Student: The site on RecX, a regulatory protein from Micrococcales, poses an awkward chemical problem. Several arginines, bulky and positively charged, stand around small alanines and a greasy patch of methionine, leucine, proline and isoleucine. A binder has to satisfy charge and bury oil at once. The binder here is a nanobody, and both chains are numbered sequentially along the sequences shown.

Target, RecX: MTEGTDDRLAPVTYLFGAASGPDERAVRASVPRSSVEAAGAARTDARASDSGVPVGAAAADVAPEWNDAWGSDVEIAVADLDVERISMKALGRRPLSRRELERVLRDQGVDDDAIVRESERLVRVGLLDDEALAQTLVGTLQERKGLGRSAIAAELARRMLAPSAIEYALELIDTGDELARAREVGRKRAAQLSSLDRDTAVRRLSGYLARRGYSGSTVRSVVDQLLPARGAGTAVRFR
Starting nanobody: EVQLVESGGGLVQAGGSLRLSCVASGITLENYVLAWYRQPPGNERDWVATIYDGLEIYADSVKGRFTVSRDNAKNTLYLQMNSLEPEDTATYYCWDADSDIWGQGTLVTVSS

Folding the sequences together gives this model.
């Protein structure tokens, strides 16, 4: 915790900023891989010509400008390797949803076809798994941040997890555990409201718990327990 | 470039209703994760509602009173706010998760 108020439930764009911090300078620099026209052209050209490959005839139609008629397939393969490095770096920092990974790639200037190829590959090999990530996040948000169902749902949606993965993960939340968490969080807050009239304290405590994502029924239950009505509707205390 | 522009804010009495609009340009709203946030005066920005495909999620403080929706033909996200309370006074922002773009906000003031 860096500051006294470490209650930023709002997702830290800064964490994604590192992954989604496209560098315009880098983008421009990476486009022209030095059209060497490129590079070892002298020897490579000679070898490509002599390796029994149909030289140039087929490659001319797809040739990028960097010195070889068949360089288009090579540049695609090199670009895919660059895409894999980007995705592996991003996933090495933290687990991502499929759409988060696609945004990282898009921010780096990767074209749509390459984005689809890479995200599909990562799903196939299990490095992108929205259902697993959603379930892990539910546990983390409950245990480390004491959040209720709706705040958890909002965070899962902010992470752009698939709606079916969100719905399934939320179904796993135990209502009894959620109520116990709401009561603990509410108890600490209620102590701070003891100088207020009851109606004001009820509004403040209810708002506080609602902002943490607890359901209306949970909020009402906790508020009634922590701030019980006195004389509401009739009862006069004579003792 | 992606741009979100909110409108429809204003002054309203408690118990009243308002409908906010967020018009998008540079993106198609279909299948996007879109949300409304609000920033009460002097406070942090609070989440209000999210729409994602067929999924609608609401903060409990607004559930039953607010409805998020979108009109793909107009490329517009809406927030219908009913039974407004003074605590709903805030600047309301729309947000697109895919682009991480925010609108500039529209002020809603609810008088008692």
């Amino acid at each position: 915790m860096t500051e006294g108020t470490d209650d930023r439930l709002a997702p830290v764009t800064y964490l994604f900023g590192a992954a989604s911090g496209p560098d315009e300078r880098a983008v421009r620099a990476s486009v022209p891989r030095s059209s060497v026209e490129a590079a070892g052209a002298a020897r490579t050209d000679a070898r490509a010509s002599d390796s029994g490959v149909p030289v140039g005839a087929a490659a001319a139609d797809v040739a990028p400008e960097w010195n070889d008629a068949w360089g288009s397939d090579v540049e695609i393969a090199v670009a895919d390797l660059d895409v894999e490095r980007i995705s592996m770096k991003a996933l090495g920092r933290r687990p991502l949803s499929r759409r988060e990974l696609e945004r990282v790639l898009r921010d780096q200037g990767v074209d749509d076809d390459a984005i689809v190829r890479e995200s599909e590959r990562l799903v196939r090999v299990g490095l992108l798994d929205d259902e697993a990530l959603a379930q892990t996040l539910v546990g983390t948000l409950q245990e480390r941040k004491g959040l209720g169902r709706s705040a958890i749902a909002a965070e899962l949606a902010r992470r752009m997890l698939a709606p079916s993965a969100i719905e399934y993960a939320l179904e796993l939340i135990d209502t009894g555990d959620e109520l116990a968490r709401a009561r603990e969080v509410g108890r600490k807050r209620a102590a701070q409201l003891s100088s207020l009239d009851r109606d004001t304290a009820v509004r403040r405590l209810s708002g506080y718990l609602a902002r943490r994502g607890y359901s209306g029924s949970t909020v009402r239950s906790v508020v009634d327990q922590l701030l019980p009505a006195r004389g509401a509707g009739t009862a006069v205390r004579f003792r | 470039e992606v741009q979100l522009v909110e409108s429809g804010g204003g002054l309203v009495q408690a118990g009243g209703s308002l409908r906010l609009s967020c018009v998008a340009s540079g993106i198609t709203l279909e299948n996007y994760v879109l949300a409304w946030y609000r920033q009460p005066p002097g406070n942090e920005r609070d989440w209000v509602a999210t729409i994602y495909d067929g999924l609608e999620i609401y903060a409990d403080s607004v559930k039953g009173r607010f409805t998020v929706s979108r009109d793909n033909a107009k490329n517009t996200l809406y927030l219908q706010m009913n039974s407004l309370e003074p605590e709903d006074t805030a600047t309301y922002y729309c947000w697109d998760a895919d682009s991480d773009i925010w609108g500039q906000g529209t002020l809603v003031t609810v008088s008692s």

What does the starting design already offer this surface?

Tutor: Its CDR2 does much of the work. Binder Y52 hydrogen-bonds to target R99 and lies against R99 and M160, L55 sits on P163 and I166, and I57 covers A153. Around them, V33 meets A157, W47 covers S150 and A154, W95 lies along R158, and D46 rests on R211. D60 touches S215 and hydrogen-bonds to the backbone of G216. Nothing here was measured in a laboratory: the structures are computed, and each effect is judged by how a structure prediction model scores the interface.

Student: Start with I57P. I57 is the CDR2 residue against A153, so what happens when proline takes its place?

Tutor: The swap is predicted to be strongly deleterious, so I57 stays. The isoleucine's contact with A153 has no dependable replacement, because the model no longer settles on a confident placement for the nanobody. A likely reason is that proline's rigid ring restricts the chain and cannot reproduce isoleucine's flexible, branched shape.

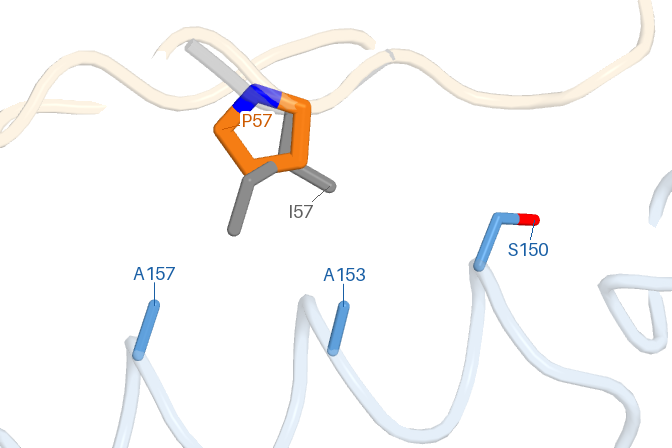
I57P, with the old side chain in gray, the new one in orange and target residues S150, A153 and A157 in blue, the variant laid onto the earlier design's pose. Only one of the repeated predictions is pictured each time, with dashes for its possible hydrogen bonds; a bond that most other predictions lack is treated as absent in the text.

Student: The next variant pairs D53F in CDR2 with D100T in CDR3. D53 only grazes P163, and D100 only grazes T13. Do these light contacts leave room for change?

Tutor: Not in this combination, which is predicted to be very harmful. Neither F53 nor T100 ends up in a confidently modelled position, so the starting design remains the best design so far. Losing the acid at 53, near a surface rich in arginine, may be part of the trouble. The two swaps came together, though, and the blame can't be divided.

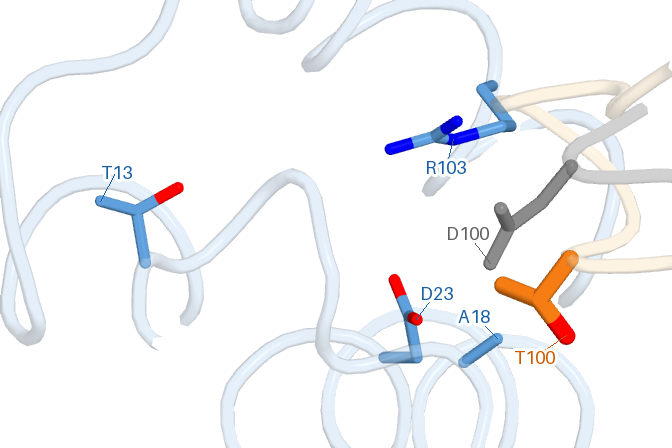
D100T, shown with target residues T13, A18, D23 and R103.

Student: Then Y52R with L55I. That puts a positive charge where Y52 meets R99 and M160, and reshapes the leucine that sits on P163 and I166.

Tutor: The modelled interaction gets much weaker, and both original residues stay. The tyrosine's hydrogen bond to R99 and the leucine's greasy contacts give way to an uncertain placement. Arginine facing R99 would set like charge against like, which may contribute, but this pair can't show how much the milder L55I matters.

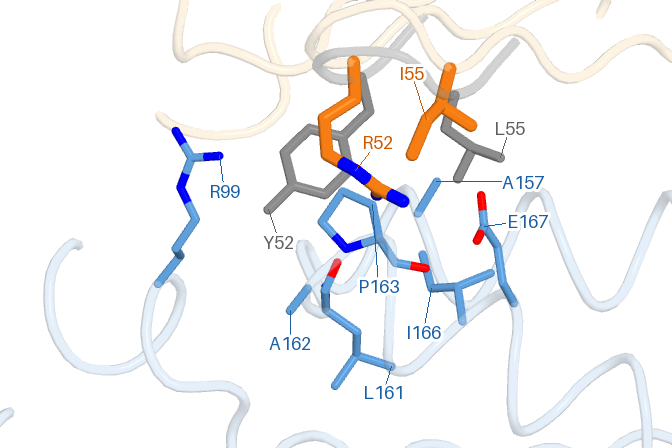
Y52R and L55I, shown with target residues R99, L161, P163 and I166, the variant laid onto the earlier design's pose.

Student: What if the same two positions become Y52V and L55Y? Now 52 is small and greasy, while 55 carries the aromatic ring.

Tutor: Again the prediction is strongly deleterious, and Y52 and L55 are kept. Moving the ring from one position to the other doesn't preserve the interface: the model finds no dependable arrangement for V52 or Y55. Valine has no hydroxyl with which to replace the tyrosine's hydrogen bond to R99, a plausible part of the loss, though the share due to L55Y stays unknown.

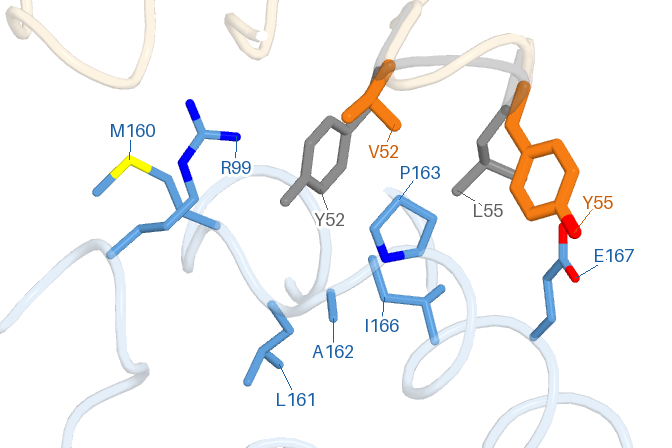
Y52V and L55Y, shown with target residues R99, M160, P163 and I166, the variant laid onto the earlier design's pose.

Student: Next comes Y58W, also in CDR2. Y58 just brushes S150, so this trades one aromatic side chain for a larger one at the edge.

Tutor: This swap is predicted to be beneficial, and W58 is carried forward. Its own contact hardly changes, since tryptophan also just brushes S150. The visible gain is elsewhere: the pose shifts, and the side chain of Y52 picks up a hydrogen bond to the backbone of L161. The benefit may therefore be indirect, through the way the nanobody settles.

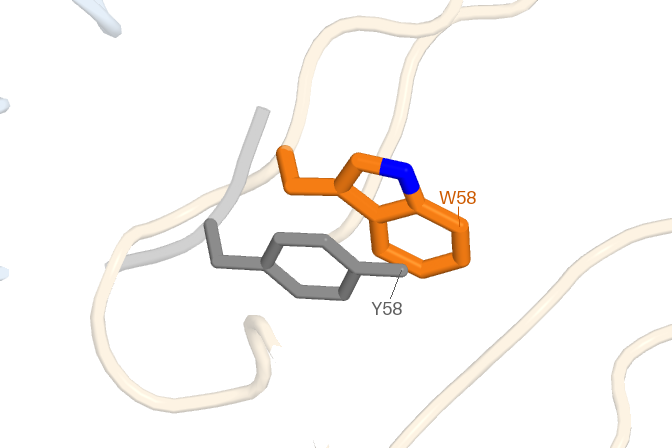
Y58W, with no target residue close enough to be drawn.

Student: With W58 in place, the next variant combines I57A and A59G. I57 still covers A153, while A59 has no steady contact with the target.

Tutor: The pair is predicted to be very harmful, so neither swap is kept. Confidence in the placement is lost altogether. Cutting isoleucine back to alanine removes greasy surface that could cover A153, which may matter, but A59G could also contribute by making the chain more flexible.

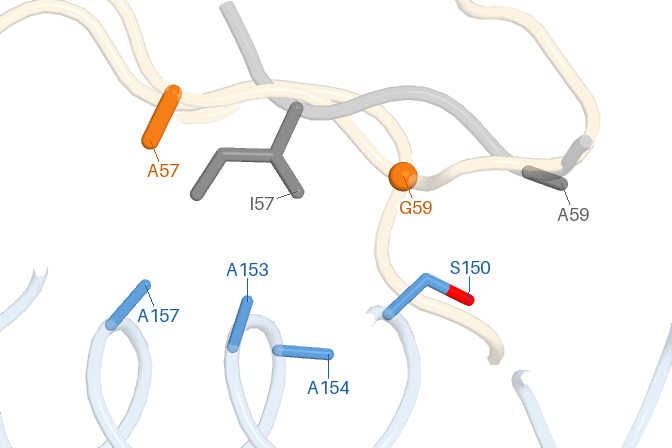
I57A and A59G, shown with target residues S150, A153, A154 and A157.

Student: Now Y52A alone. In the best design so far, Y52 touches R99, A157, M160, L161, P163 and I166, and its side chain hydrogen-bonds to the backbone of M160 and L161. How much rests on it?

Tutor: A great deal, by this prediction: the modelled interaction gets far weaker, and Y52 stays. No other swap is involved, so the loss belongs to this position. Alanine has neither the ring to cover that patch nor the hydroxyl to hydrogen-bond, and the model can't place the variant with confidence.

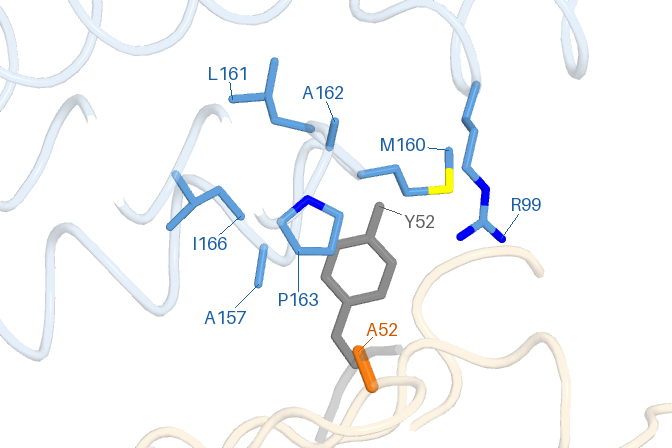
Y52A, shown with target residues R99, M160, L161, P163 and I166, the variant laid onto the earlier design's pose.

Student: Y52I is next, joined by D98E in CDR3. Isoleucine is greasy and bulkier than alanine. D98 forms a salt bridge with R103, and its backbone also hydrogen-bonds to that arginine.

Tutor: Together they are predicted to be deleterious, though less severely than Y52A, and neither is kept. I52 holds on to A157 and P163 but loses R99, M160, L161 and I166, along with the tyrosine's hydrogen bonds. E98 keeps the backbone hydrogen bond to R103, reaches M160 and moves its salt bridge to R106. The shifted pose also loses a salt bridge between D46 and R211, while T50 gains A157 and A97 gains M160. Isoleucine's missing hydroxyl is a reasonable suspect, but the pair doesn't isolate it.

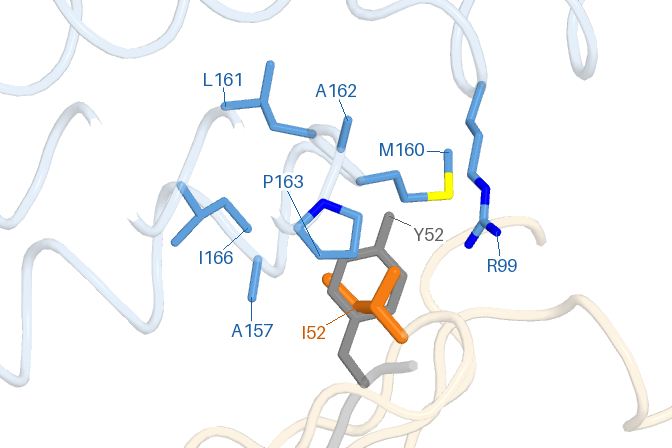
Y52I, shown with target residues R99, A157, M160, L161 and P163.

Student: D98E returns, this time with S99G and with Y52 intact. S99 has no steady target contact, so what does this CDR3 pair do?

Tutor: It is predicted to be helpful, and E98 and G99 both join the best design so far. E98 keeps its backbone hydrogen bond to R103 and adds contact with M160, perhaps because glutamate is longer than aspartate. Yet its salt bridge with R103 disappears, D60 loses its contact with S215, and G99 touches nothing steadily. The contacts don't fully explain the gain, and the credit can't be split.

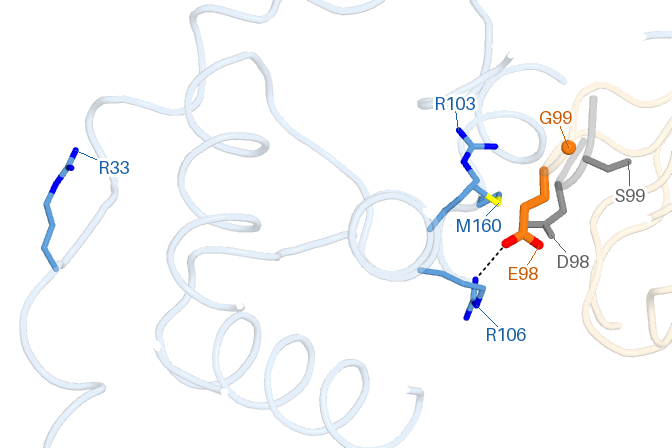
D98E and S99G, shown with target residues R103, R106 and M160.

Student: Could tryptophan serve at 52? Y52W keeps an aromatic side chain over the patch that runs from R99 to I166.

Tutor: It is predicted to be strongly deleterious, so the tyrosine remains. The model gives W52 no confident position. Tryptophan is bulkier and lacks tyrosine's hydroxyl, so an aromatic ring alone appears not to be enough.

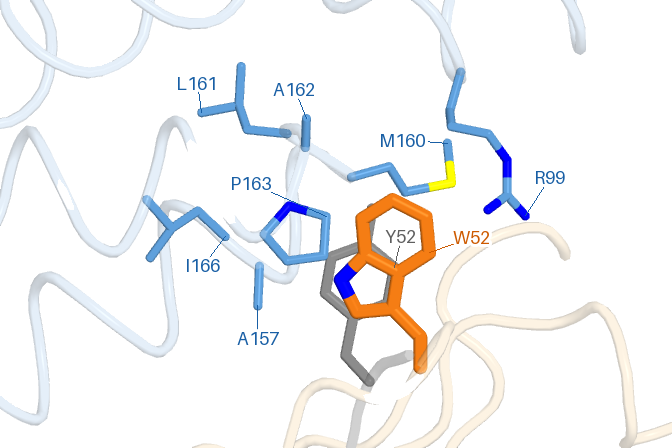
Y52W, shown with target residues R99, M160, L161, P163 and I166.

Student: Then A97S with D100N, both in CDR3. A97 lightly meets R158, and D100 comes near E3, an acid close to an acid.

Tutor: Here the modelled interaction gets stronger, and S97 and N100 are carried forward. S97 now lightly meets R103 instead of R158, while N100 settles against P11 as the pose shifts. Removing a negative charge near E3 may ease some repulsion, though the two swaps were not separated.

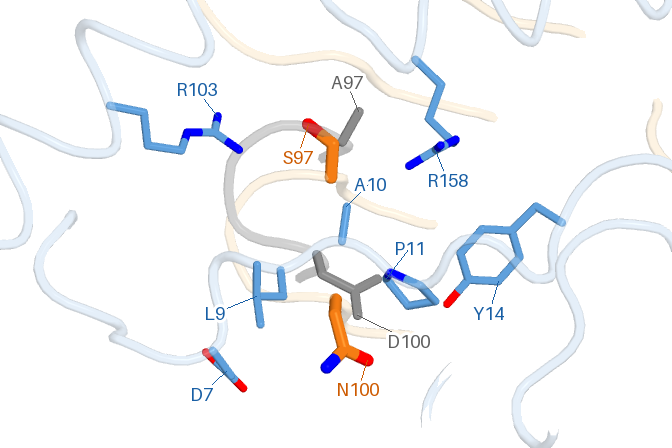
A97S and D100N, shown with target residues P11, Y14, R103 and R158.

Student: D53Y goes back to CDR2. In the current best, D53 forms a salt bridge with R99 and rests on P163. Can tyrosine do the same job?

Tutor: No, the swap is predicted to be very harmful, and D53 stays. Y53 still hydrogen-bonds to R99 and lies against it, but it gives up the salt bridge and the contact with P163. The pose moves too: Y52 loses its contact with R99, and Y37 loses Y14. A neutral tyrosine can't supply the negative charge that suits an arginine, which probably counts against it.

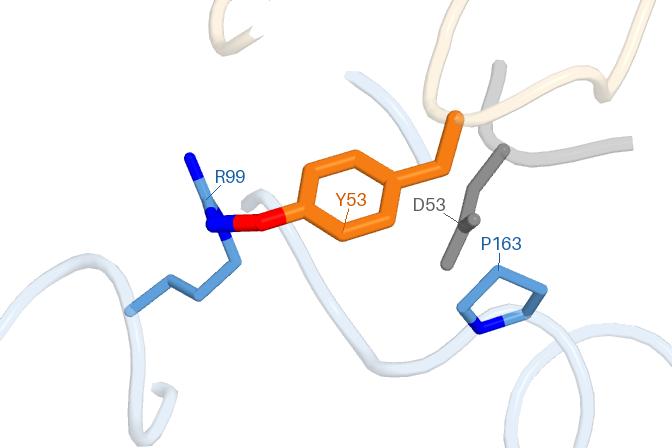
D53Y, shown with target residues R99 and P163.

Student: What about A59K? A59 has no steady contact, and the swap brings a long, positively charged side chain to the edge of CDR2.

Tutor: It is predicted to be beneficial, so K59 is kept. The lysine only skims A210 and R211, and the shifted pose loses the contact between Y37 and Y14. The contacts don't account for the improvement, especially as lysine and R211 carry the same charge.

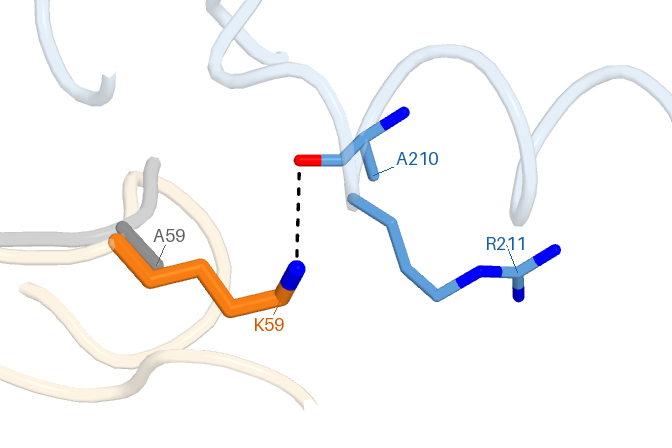
A59K, shown with target residues A210 and R211.

Student: Last, Y52I by itself. Y52 now hydrogen-bonds to R99 and to the backbone of M160 and L161, and touches A157, M160, L161 and I166.

Tutor: On its own, it is predicted to be strongly deleterious, and Y52 stays. This time the model can't place the variant confidently. Isoleucine is greasy but can't form the tyrosine's side-chain hydrogen bonds, a likely reason for the loss.

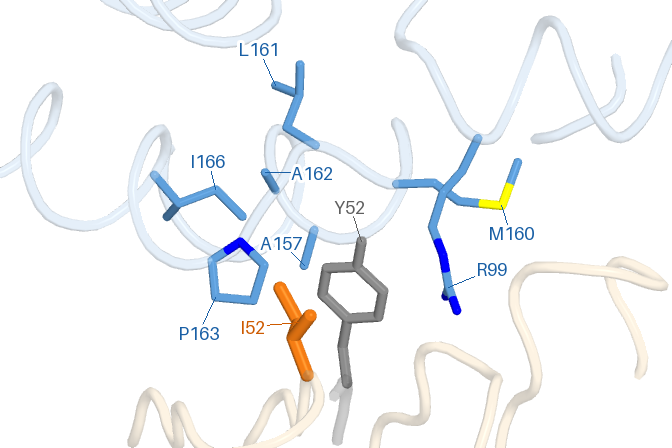
Y52I, shown with target residues R99, M160, L161, P163 and I166.

Student: So which design finishes as the overall best?

Tutor: It is the one carrying Y58W, A59K, A97S, D98E, S99G and D100N. It is predicted to be far better than the start, with a moderately confident interface, though whether it really binds is unknown.

Final nanobody: EVQLVESGGGLVQAGGSLRLSCVASGITLENYVLAWYRQPPGNERDWVATIYDGLEIWKDSVKGRFTVSRDNAKNTLYLQMNSLEPEDTATYYCWDSEGNIWGQGTLVTVSS

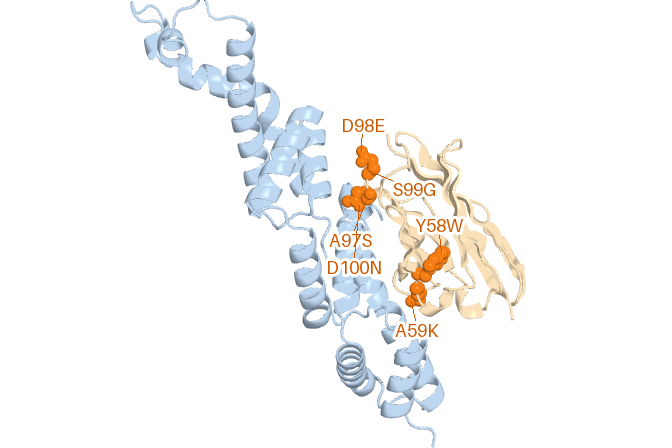
The whole final complex, with the target in pale blue, the binder in pale orange and the side chains that differ from the start as orange spheres.

Student: What, then, does this target want from a binder?

Tutor: The predictions favor tyrosine at 52 above all: a ring for the patch around M160, L161 and I166, plus a hydroxyl for hydrogen bonds. Alanine, tryptophan and isoleucine each failed there alone; arginine and valine failed only in company. At 53, they favor an acid to pair with R99, since tyrosine lost ground alone and phenylalanine did so in a pair.

Greasy side chains suit 55, over P163 and I166, and 57, over A153 and A154. Proline at 57 is best avoided, while the cases against alanine there and against changes at 55 rest on paired swaps. V33 and W95 beside R158, W47 over S150 and A154, D46 at R211 and D60 near S215 and G216 also line the modelled interface, but no swap tested them.

The edges are more forgiving. Tryptophan at 58 and lysine at 59 are each favored alone, despite slight contacts. In CDR3, glutamate at 98 with glycine at 99, and serine at 97 with asparagine at 100, are favored as pairs. The predictions therefore favor keeping the tyrosine and acid at the center of CDR2, and looking for gains around them.